# Side-chain substitutions in a minibinder against a dienelactone hydrolase domain protein

The surface covered by the binder, on a dienelactone hydrolase domain-containing protein from Actinomycetes, combines an exposed helix and neighboring loops with a mixture of aromatic and acidic side chains. The 63-residue starting design lay across it using its second and third helices.

Target sequence: MTEIVLFHSVLGVRAGVRDIAARLAASGHTVHVIDLFDGASFDGYEPAFAHVQSLGGDEALITKAAAAVADLPAEVVYAGLSMGAASAVHLAATRPGARGLIGLHGAVSPHWFGVSSWPDTVPVQVHEGEYDPFREPDEIAALGASVRAGGARFEHFVYPDVRGHLFSDASLPNEYDGDAAELMLSRLLEFVK

Starting binder sequence: MTEEDIEEVKRLIREALEADEDKVPDIMLKLLKLARKAPNEEAANALVQYLWRLDRYVRFARR

Folding the sequences together gives this model.
């Protein structure tokens, strides 16, 4: 059993987020889905980004995420989808007791949070589609370099021929890839064993 | 997108780079409104992606 904190994408807590949480819970893990949007969700990135700005921008969500986990157990794996991966990186690098980091559909450099030394006790796994239009290769490279220099394990899975960003979310038919989603799930389950 | 729209995008980016943190969200919303004038969804998403990276830079790199 592993305690897992799961942050949603910029589109909110959609079915894809709930599906990941349910699959991890069915394997005997405790999953804390953190809803930074208080129930709001979106079908498109433009209105979702506008919503983020109405809440005070990405920094306000990073702050809200840290507050939301303050009373949770210390020894957790942080996972986040896209936008949510930023909060996951921040907490995995800075909250004592972190057991791992999972970046789903992206991640960011820990340097944005003033982190110069990645903890050697926090392994990292990042997943993204090969042709994901939101890819940030420079951010993933910087994360990987930091994790390896800190002495922790870093895995980066790129899913061939996947063109969608949130390819794990069946409620987004233009982005979803069922085979990639299942492979990603199997890798998540192995990582959190 | 017109030449006037492009110049307004440039002006708003410069404003965001200099603005106090509490003013940044309004500037981003103005930029996003101009992104709606993109010629297709691919271009619109590219602009949203750019705005996301700009927002991160403005809020974190200036600390």
């Amino acid at each position: 059993m592993t305690e897992i904190v799961l942050f949603h994408s910029v589109l909110g807590v959609r079915a894809g987020v709930r599906d990941i949480a349910a699959r991890l819970a069915a394997s005997g893990h405790t999953v804390h889905v953190i809803d930074l949007f208080d129930g709001a969700s979106f079908d498109g990135y433009e209105p979702a980004f506008a919503h983020v700005q109405s809440l005070g921008g990405d920094e306000a969500l990073i702050t809200k995420a840290a507050a939301a986990v303050a009373d949770l157990p210390a020894e957790v794996v942080y996972a986040g989808l896209s936008m949510g991966a930023a909060s996951a990186v921040h907490l995995a690098a800075t909250r004592p007791g972190a057991r791992g980091l999972i970046g789903l559909h992206g991640a960011v450099s820990p340097h944005w949070f003033g982190v110069s030394s990645w903890p050697d006790t926090v392994p990292v796994q990042v997943h993204e589609g090969e042709y994901d239009p939101f890819r940030e290769p420079d951010e993933i490279a910087a994360l990987g370099a930091s994790v390896r220099a800190g002495g922790a394990r870093f895995e980066h899975f790129v899913y061939p021929d996947v063109r969608g960003h949130l390819f794990s979310d069946a409620s987004l038919p233009n982005e979803y890839d069922g085979d990639a989603a299942e492979l990603m799930l199997s890798r998540l389950l192995e990582f959190v064993k | 997108m017109t030449e006037e729209d492009i110049e307004e995008v440039k002006r708003l980016i410069r404003e965001a780079l200099e603005a106090d943190e509490d003013k940044v969200p309004d500037i981003m919303l103005k930029l996003l409104k101009l992104a709606r004038k993109a010629p297709n969804e691919e271009a619109a998403n590219a602009l949203v992606q750019y705005l996301w990276r700009l927002d991160r830079y403005v809020r974190f790199a200036r600390r």

All structures and binding effects described here are model predictions, not experimental findings. Each design was made from, and compared with, the best one up to that point, called the working design.

## 1. L29N

L29N, in binder helix 2, was predicted to destabilize the complex. The leucine had rested against target A50 and Q53, whereas asparagine only grazed Q53. A shorter, polar side chain probably covered this stretch of the target helix less well. The substitution was not kept.

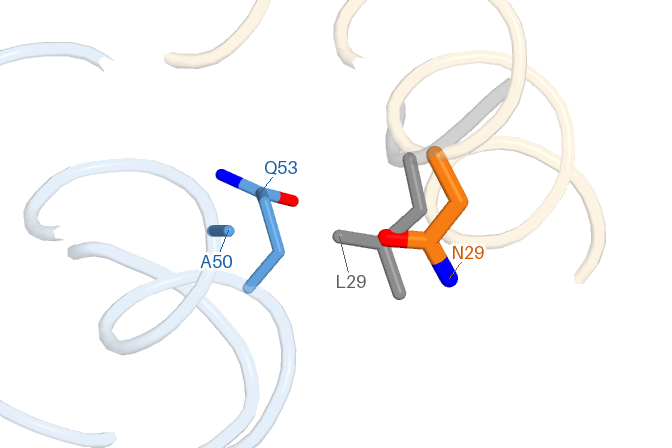
L29N near target A50 and Q53, with the old side chain in gray, the new one in orange and target residues in blue. Dashes in these pictures mark polar contacts in a single prediction; some don't hold up in repeat predictions, and the text doesn't count them.

## 2. M28H and Y57F

The design combining M28H in helix 2 with Y57F in helix 3 came out far behind in the prediction and was dropped. M28 had lain against target Q53, while Y57 had only brushed target W112. The variant could not be placed reliably on the target, and the effects of the more polar histidine and the missing tyrosine hydroxyl could not be separated.

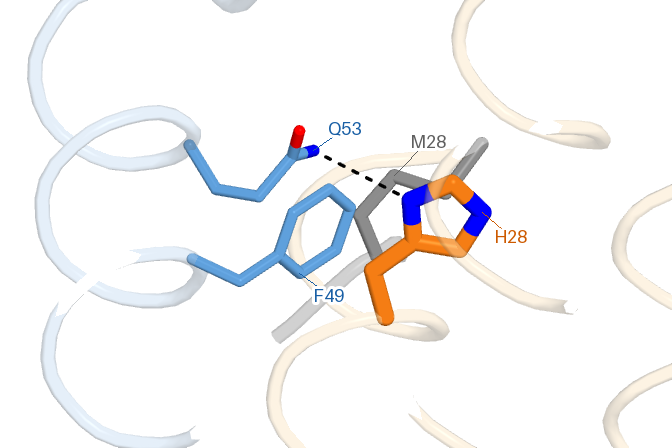
M28H with target F49 and Q53.

## 3. N45Y

With N45Y in helix 3, the binder was predicted to bind worse. The asparagine had touched target F134, and the tyrosine reached target Y45 and P133 as well. These wider contacts did not explain the setback, and asparagine was retained.

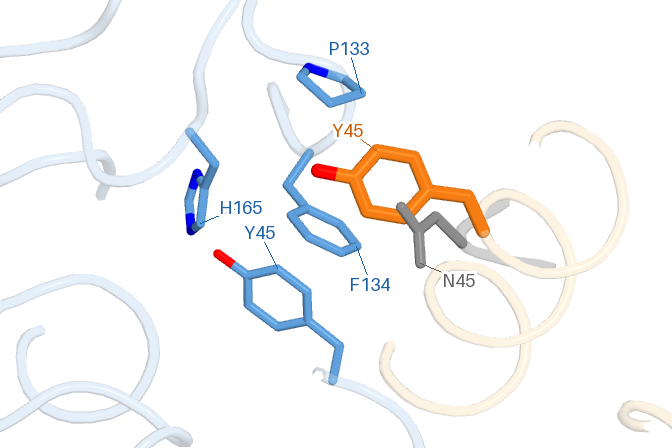
N45Y among target Y45, P133, F134 and H165.

## 4. D55F

D55F, also in helix 3, was predicted to destabilize the complex severely and was discarded. The aspartate had sat at the edge of contact with target F49, Q53, G57 and D58. No dependable binding position emerged with phenylalanine, possibly because the space between these residues was too small for a ring.

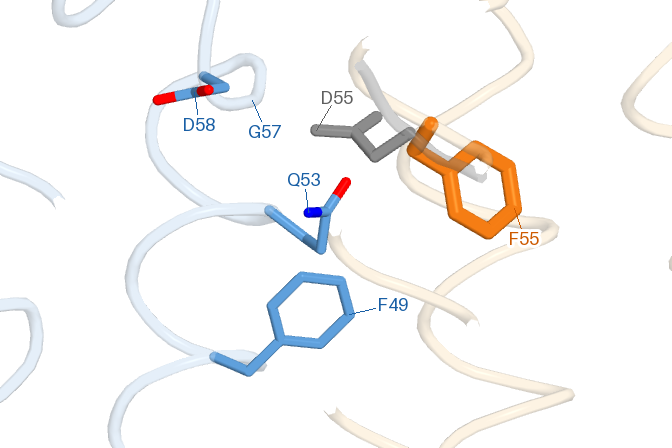
D55F, with the variant laid onto the earlier design's pose, near target F49, Q53, G57 and D58.

## 5. P25S

P25S, in helix 2, was predicted to stabilize the complex substantially. Proline had leaned against target Q53 and G56 but had no hydrogen-bond donor. Serine stayed against Q53 and hydrogen-bonded to both its side chain and its backbone, a plausible source of the gain. Contacts also shifted along the target loop, where binder R53 gained a hydrogen bond to the R135 backbone and binder Q49 lost one to the F134 backbone. This became the working design.

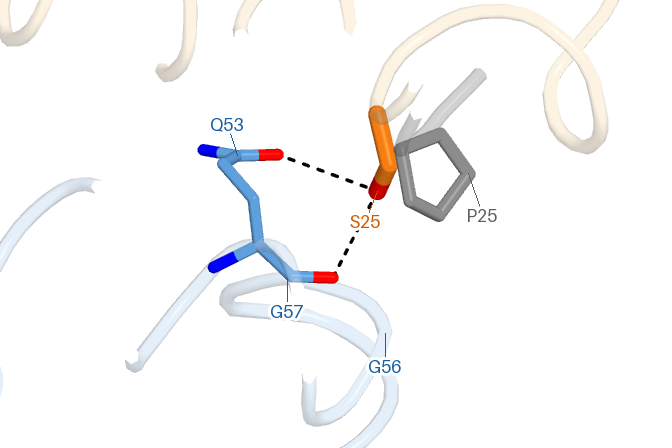
P25S beside target Q53, G56 and G57.

## 6. W52M

Substituting W52M in helix 3 put the design ahead in the prediction. Tryptophan had contacted target V10, A48, F49, V52 and F134. Methionine kept F49 and F134 and added target Y45. Although it touched fewer residues, its flexible, nonpolar chain may have fitted between the aromatic rings more easily than a rigid indole. W52M was carried forward with P25S.

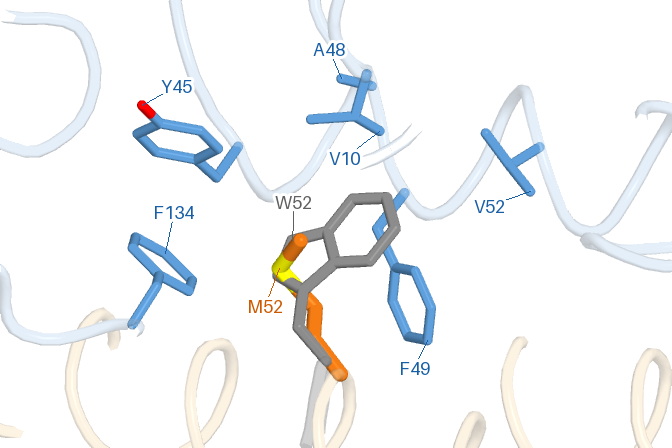
W52M surrounded by target V10, Y45, A48, F49, V52 and F134.

## 7. L32W

The L32W design, altered in helix 2, was predicted to bind much worse. Leucine had fitted against target F49 and A50, but with tryptophan the placement of the binder became uncertain. The indole was probably too bulky for this close approach to the target helix, and leucine stayed.

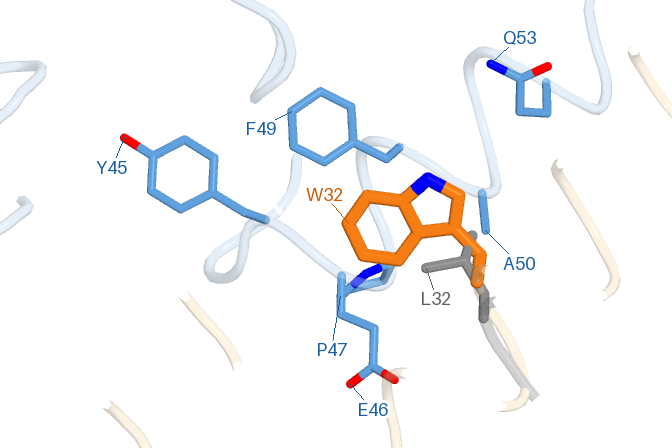
L32W near target Y45, E46, F49, A50 and Q53.

## 8. R36K

R36K, in helix 2, came out behind in the prediction and was not adopted. Both arginine and lysine formed a salt bridge with target E46, so the local contacts offered no clear explanation. Farther away, binder M52 lost contact with target Y45 and binder R59 lost its salt bridge with target E59. Conserving the charge was not enough to preserve the whole interface.

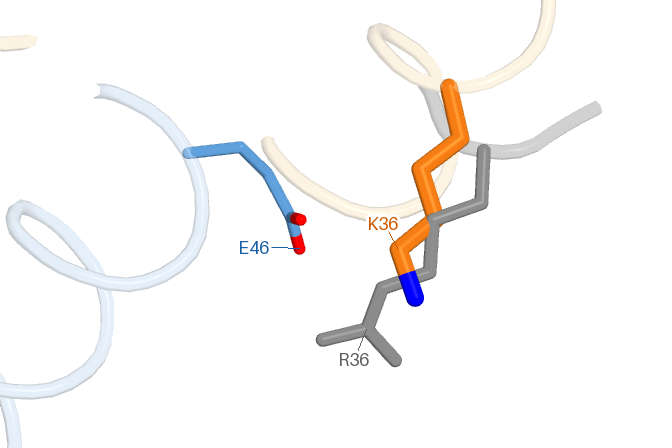
R36K next to target E46.

## 9. L32F and F60E

Together, L32F in helix 2 and F60E in helix 3 were predicted to destabilize the complex greatly, and neither was kept. L32 had contacted target F49 and A50, and F60 had covered target D58, E59, I62 and W112. The variant had no well-defined binding position. Phenylalanine added bulk at one site, while glutamate replaced a nonpolar ring with a negative charge beside two target acids at the other. Either could have been responsible.

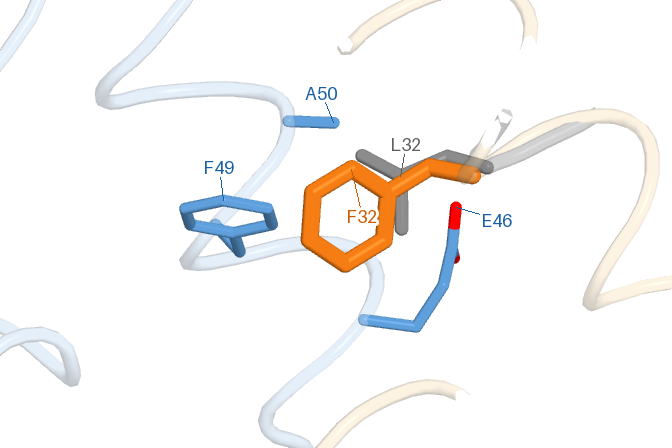
L32F, with the variant laid onto the earlier design's pose, near target E46, F49 and A50.

## 10. L32Y

L32Y alone was predicted to bind worse. Tyrosine preserved the leucine's contacts with target F49 and A50 and extended to Q53. However, binder S25 lost both hydrogen bonds to Q53 and bonded to the target G56 backbone instead. The larger ring may have nudged helix 2 out of its favored position. The working design was unchanged.

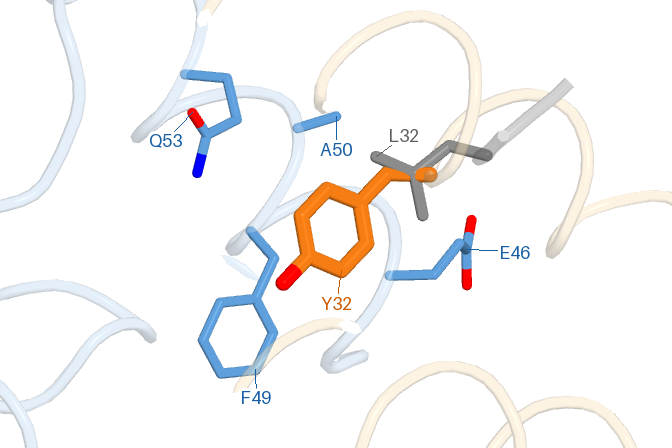
L32Y with target E46, F49, A50 and Q53.

## 11. S25L

The prediction placed S25L far behind the working design. Leucine still touched target Q53 but could not reproduce the serine's hydrogen bonds, and binder L29 came away from target A50 and Q53. This suggested that the site needed a small polar group more than added nonpolar bulk. Serine was retained.

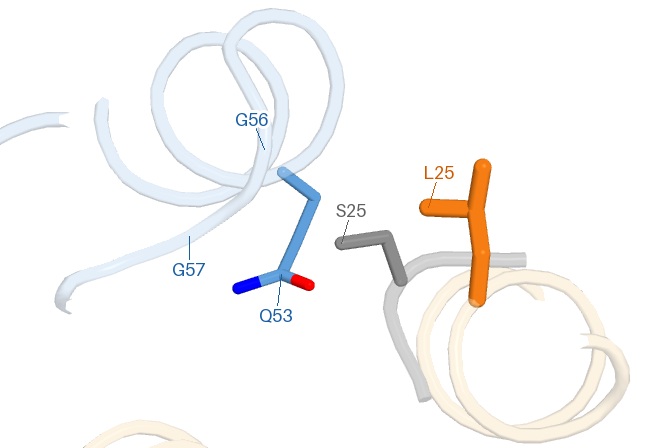
S25L beside target Q53, G56 and G57.

## 12. L32Y and M52D

Pairing L32Y with M52D gave a design predicted to bind much worse, and it was set aside. L32 had met target F49 and A50, and M52 had nestled among target Y45, F49 and F134. The variant could not be positioned with confidence. Because L32Y alone had cost less, the aspartate probably added to the damage, as would be expected of a charge placed among aromatic rings.

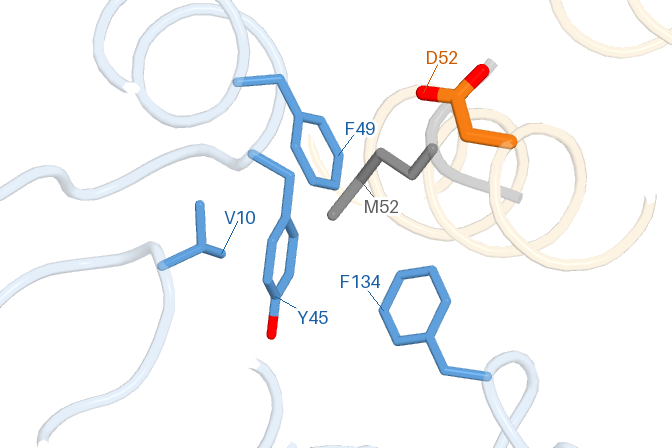
M52D near target V10, Y45, F49 and F134.

## 13. V48R

A large predicted destabilization followed V48R in helix 3. Valine had sat against target Y45 and E46. Arginine made no consistent contact with the target, despite the opposite charge of E46, and the binder adopted a different pose. The long side chain probably did not fit where the compact valine had been, so valine remained.

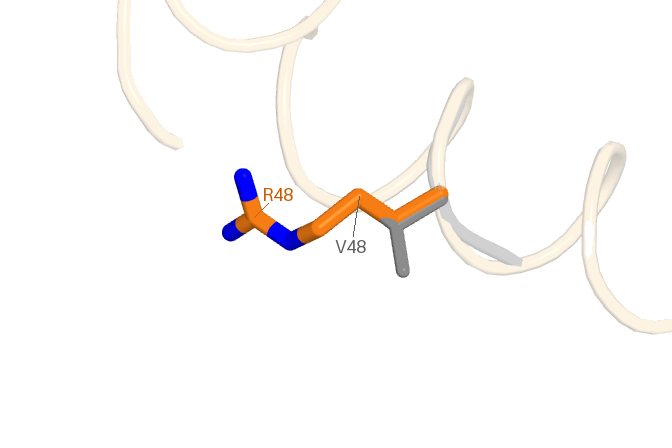
V48R, with the old binder laid onto the new pose and no target residue close enough to be drawn.

## 14. M52L and R63T

M52L, combined with R63T at the binder's C terminus, came out far behind in the prediction and was not carried forward. M52 had contacted target Y45, F49 and F134, whereas R63 had no stable partner in the working design. The variant's placement was unreliable. Branched leucine might have suited the aromatic site less well than methionine, but a contribution from R63T could not be excluded.

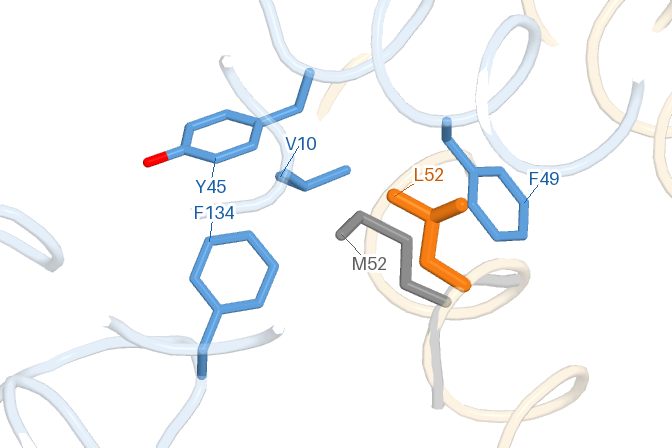
M52L, with the variant laid onto the earlier design's pose, near target V10, Y45, F49 and F134.

## 15. R59N

The binder carrying R59N in helix 3 was predicted to bind much worse. Arginine had hydrogen-bonded to target Q53 and lain against target E59, with which it formed a salt bridge. With asparagine, no convincing complex was obtained. The shorter, neutral side chain presumably lacked the reach and charge to link these residues, and arginine was kept.

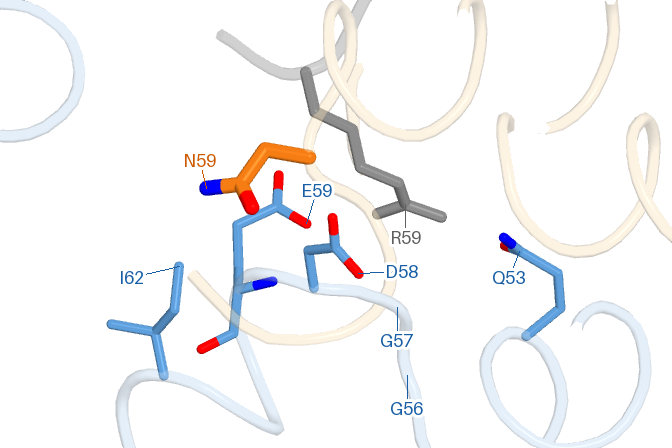
R59N, with the variant laid onto the earlier design's pose, near target Q53, G56, D58 and E59.

## 16. M28I and Q49A

M28I in helix 2 and Q49A in helix 3 were jointly predicted to stabilize the complex. Isoleucine maintained the methionine's contacts with target F49 and Q53. Alanine kept the glutamine's contact with target F134 but not with P133. Elsewhere, binder L32, N45 and L51 gained contacts with target E46, F134 and F49, respectively, while binder M52 lost target Y45. The more compact side chains may have let the helices settle more closely, although neither substitution could be credited alone. Both entered the working design.

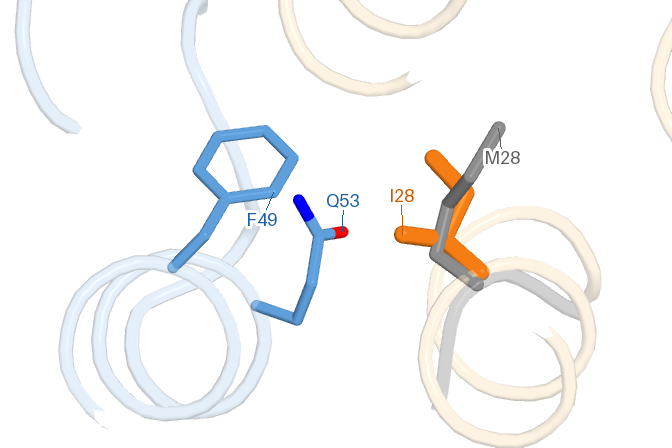
M28I against target F49 and Q53.

## 17. S25L and M52W

S25L together with M52W fell far behind in the prediction, and both were rejected. Leucine again replaced the hydrogen bonds to target Q53 with simple contact, and binder I28 and L29 lost target Q53 and A50, respectively. Tryptophan kept the methionine's contacts with target V10 and F49, but exchanged F134 for V52 and M83. Each residue had been less favorable in an earlier single comparison, so both may have contributed.

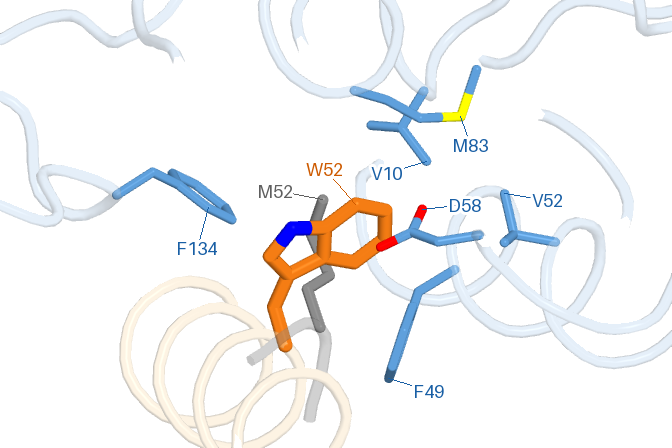
M52W among target V10, F49, V52, D58, M83 and F134.

## 18. S25D

S25D was predicted to destabilize the complex markedly and was not kept. Aspartate retained a hydrogen bond to the side chain of target Q53 but lost the one to its backbone. Unlike the serine hydroxyl, a carboxylate cannot donate to a backbone carbonyl, which may explain why polarity alone was insufficient. Binder R56 also lost its salt bridge with target E139.

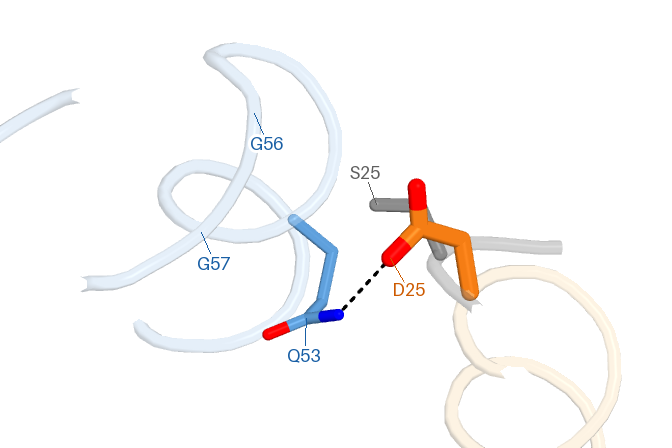
S25D beside target Q53, G56 and G57.

## The final design and the preferences of the target

The best design overall was design 16, carrying P25S, M28I, Q49A and W52M. It was predicted to bind much better than the starting design, with a confidently modelled interface.

Final binder sequence: MTEEDIEEVKRLIREALEADEDKVSDIILKLLKLARKAPNEEAANALVAYLMRLDRYVRFARR

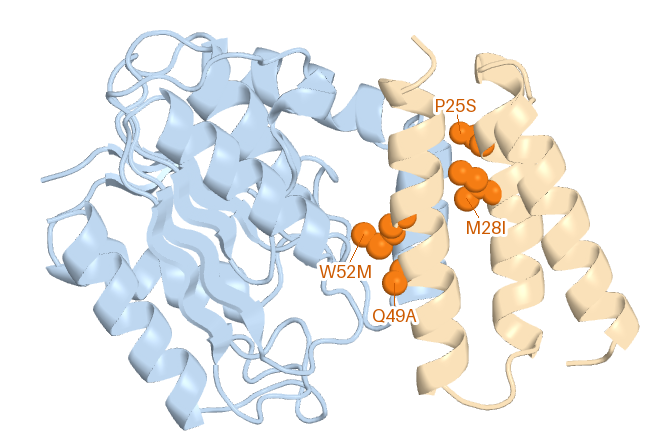
The whole final complex, with the target in pale blue, the binder in pale orange and the side chains that differ from the start as orange spheres.

Along the target helix bearing E46, F49, A50 and Q53, the predictions favored serine at binder position 25, where it hydrogen-bonded to both the side chain and backbone of Q53. They also favored aliphatic side chains at binder I28, L29, L32 and V48. Methionine was the preferred residue tried at position 52, against target V10, F49 and F134. Binder F60 covered target I62, W112 and F113, although it was never varied alone, and I28 and A49 were supported only as a pair.

Around this nonpolar center, the predictions favored arginine at binder position 36, opposite target E46, and at position 59, beside target Q53, G56 and E59. Binder R56 formed salt bridges with target E136 and E139 but was not tested.

The predictions argued against aromatic rings at binder positions 32, 45 and 55, leucine or aspartate at 25, asparagine at 29 or 59, and charged residues at 48 and probably 52. Overall, they favored moderately sized nonpolar side chains and precisely placed hydrogen bonds over larger side chains that touched more of the target.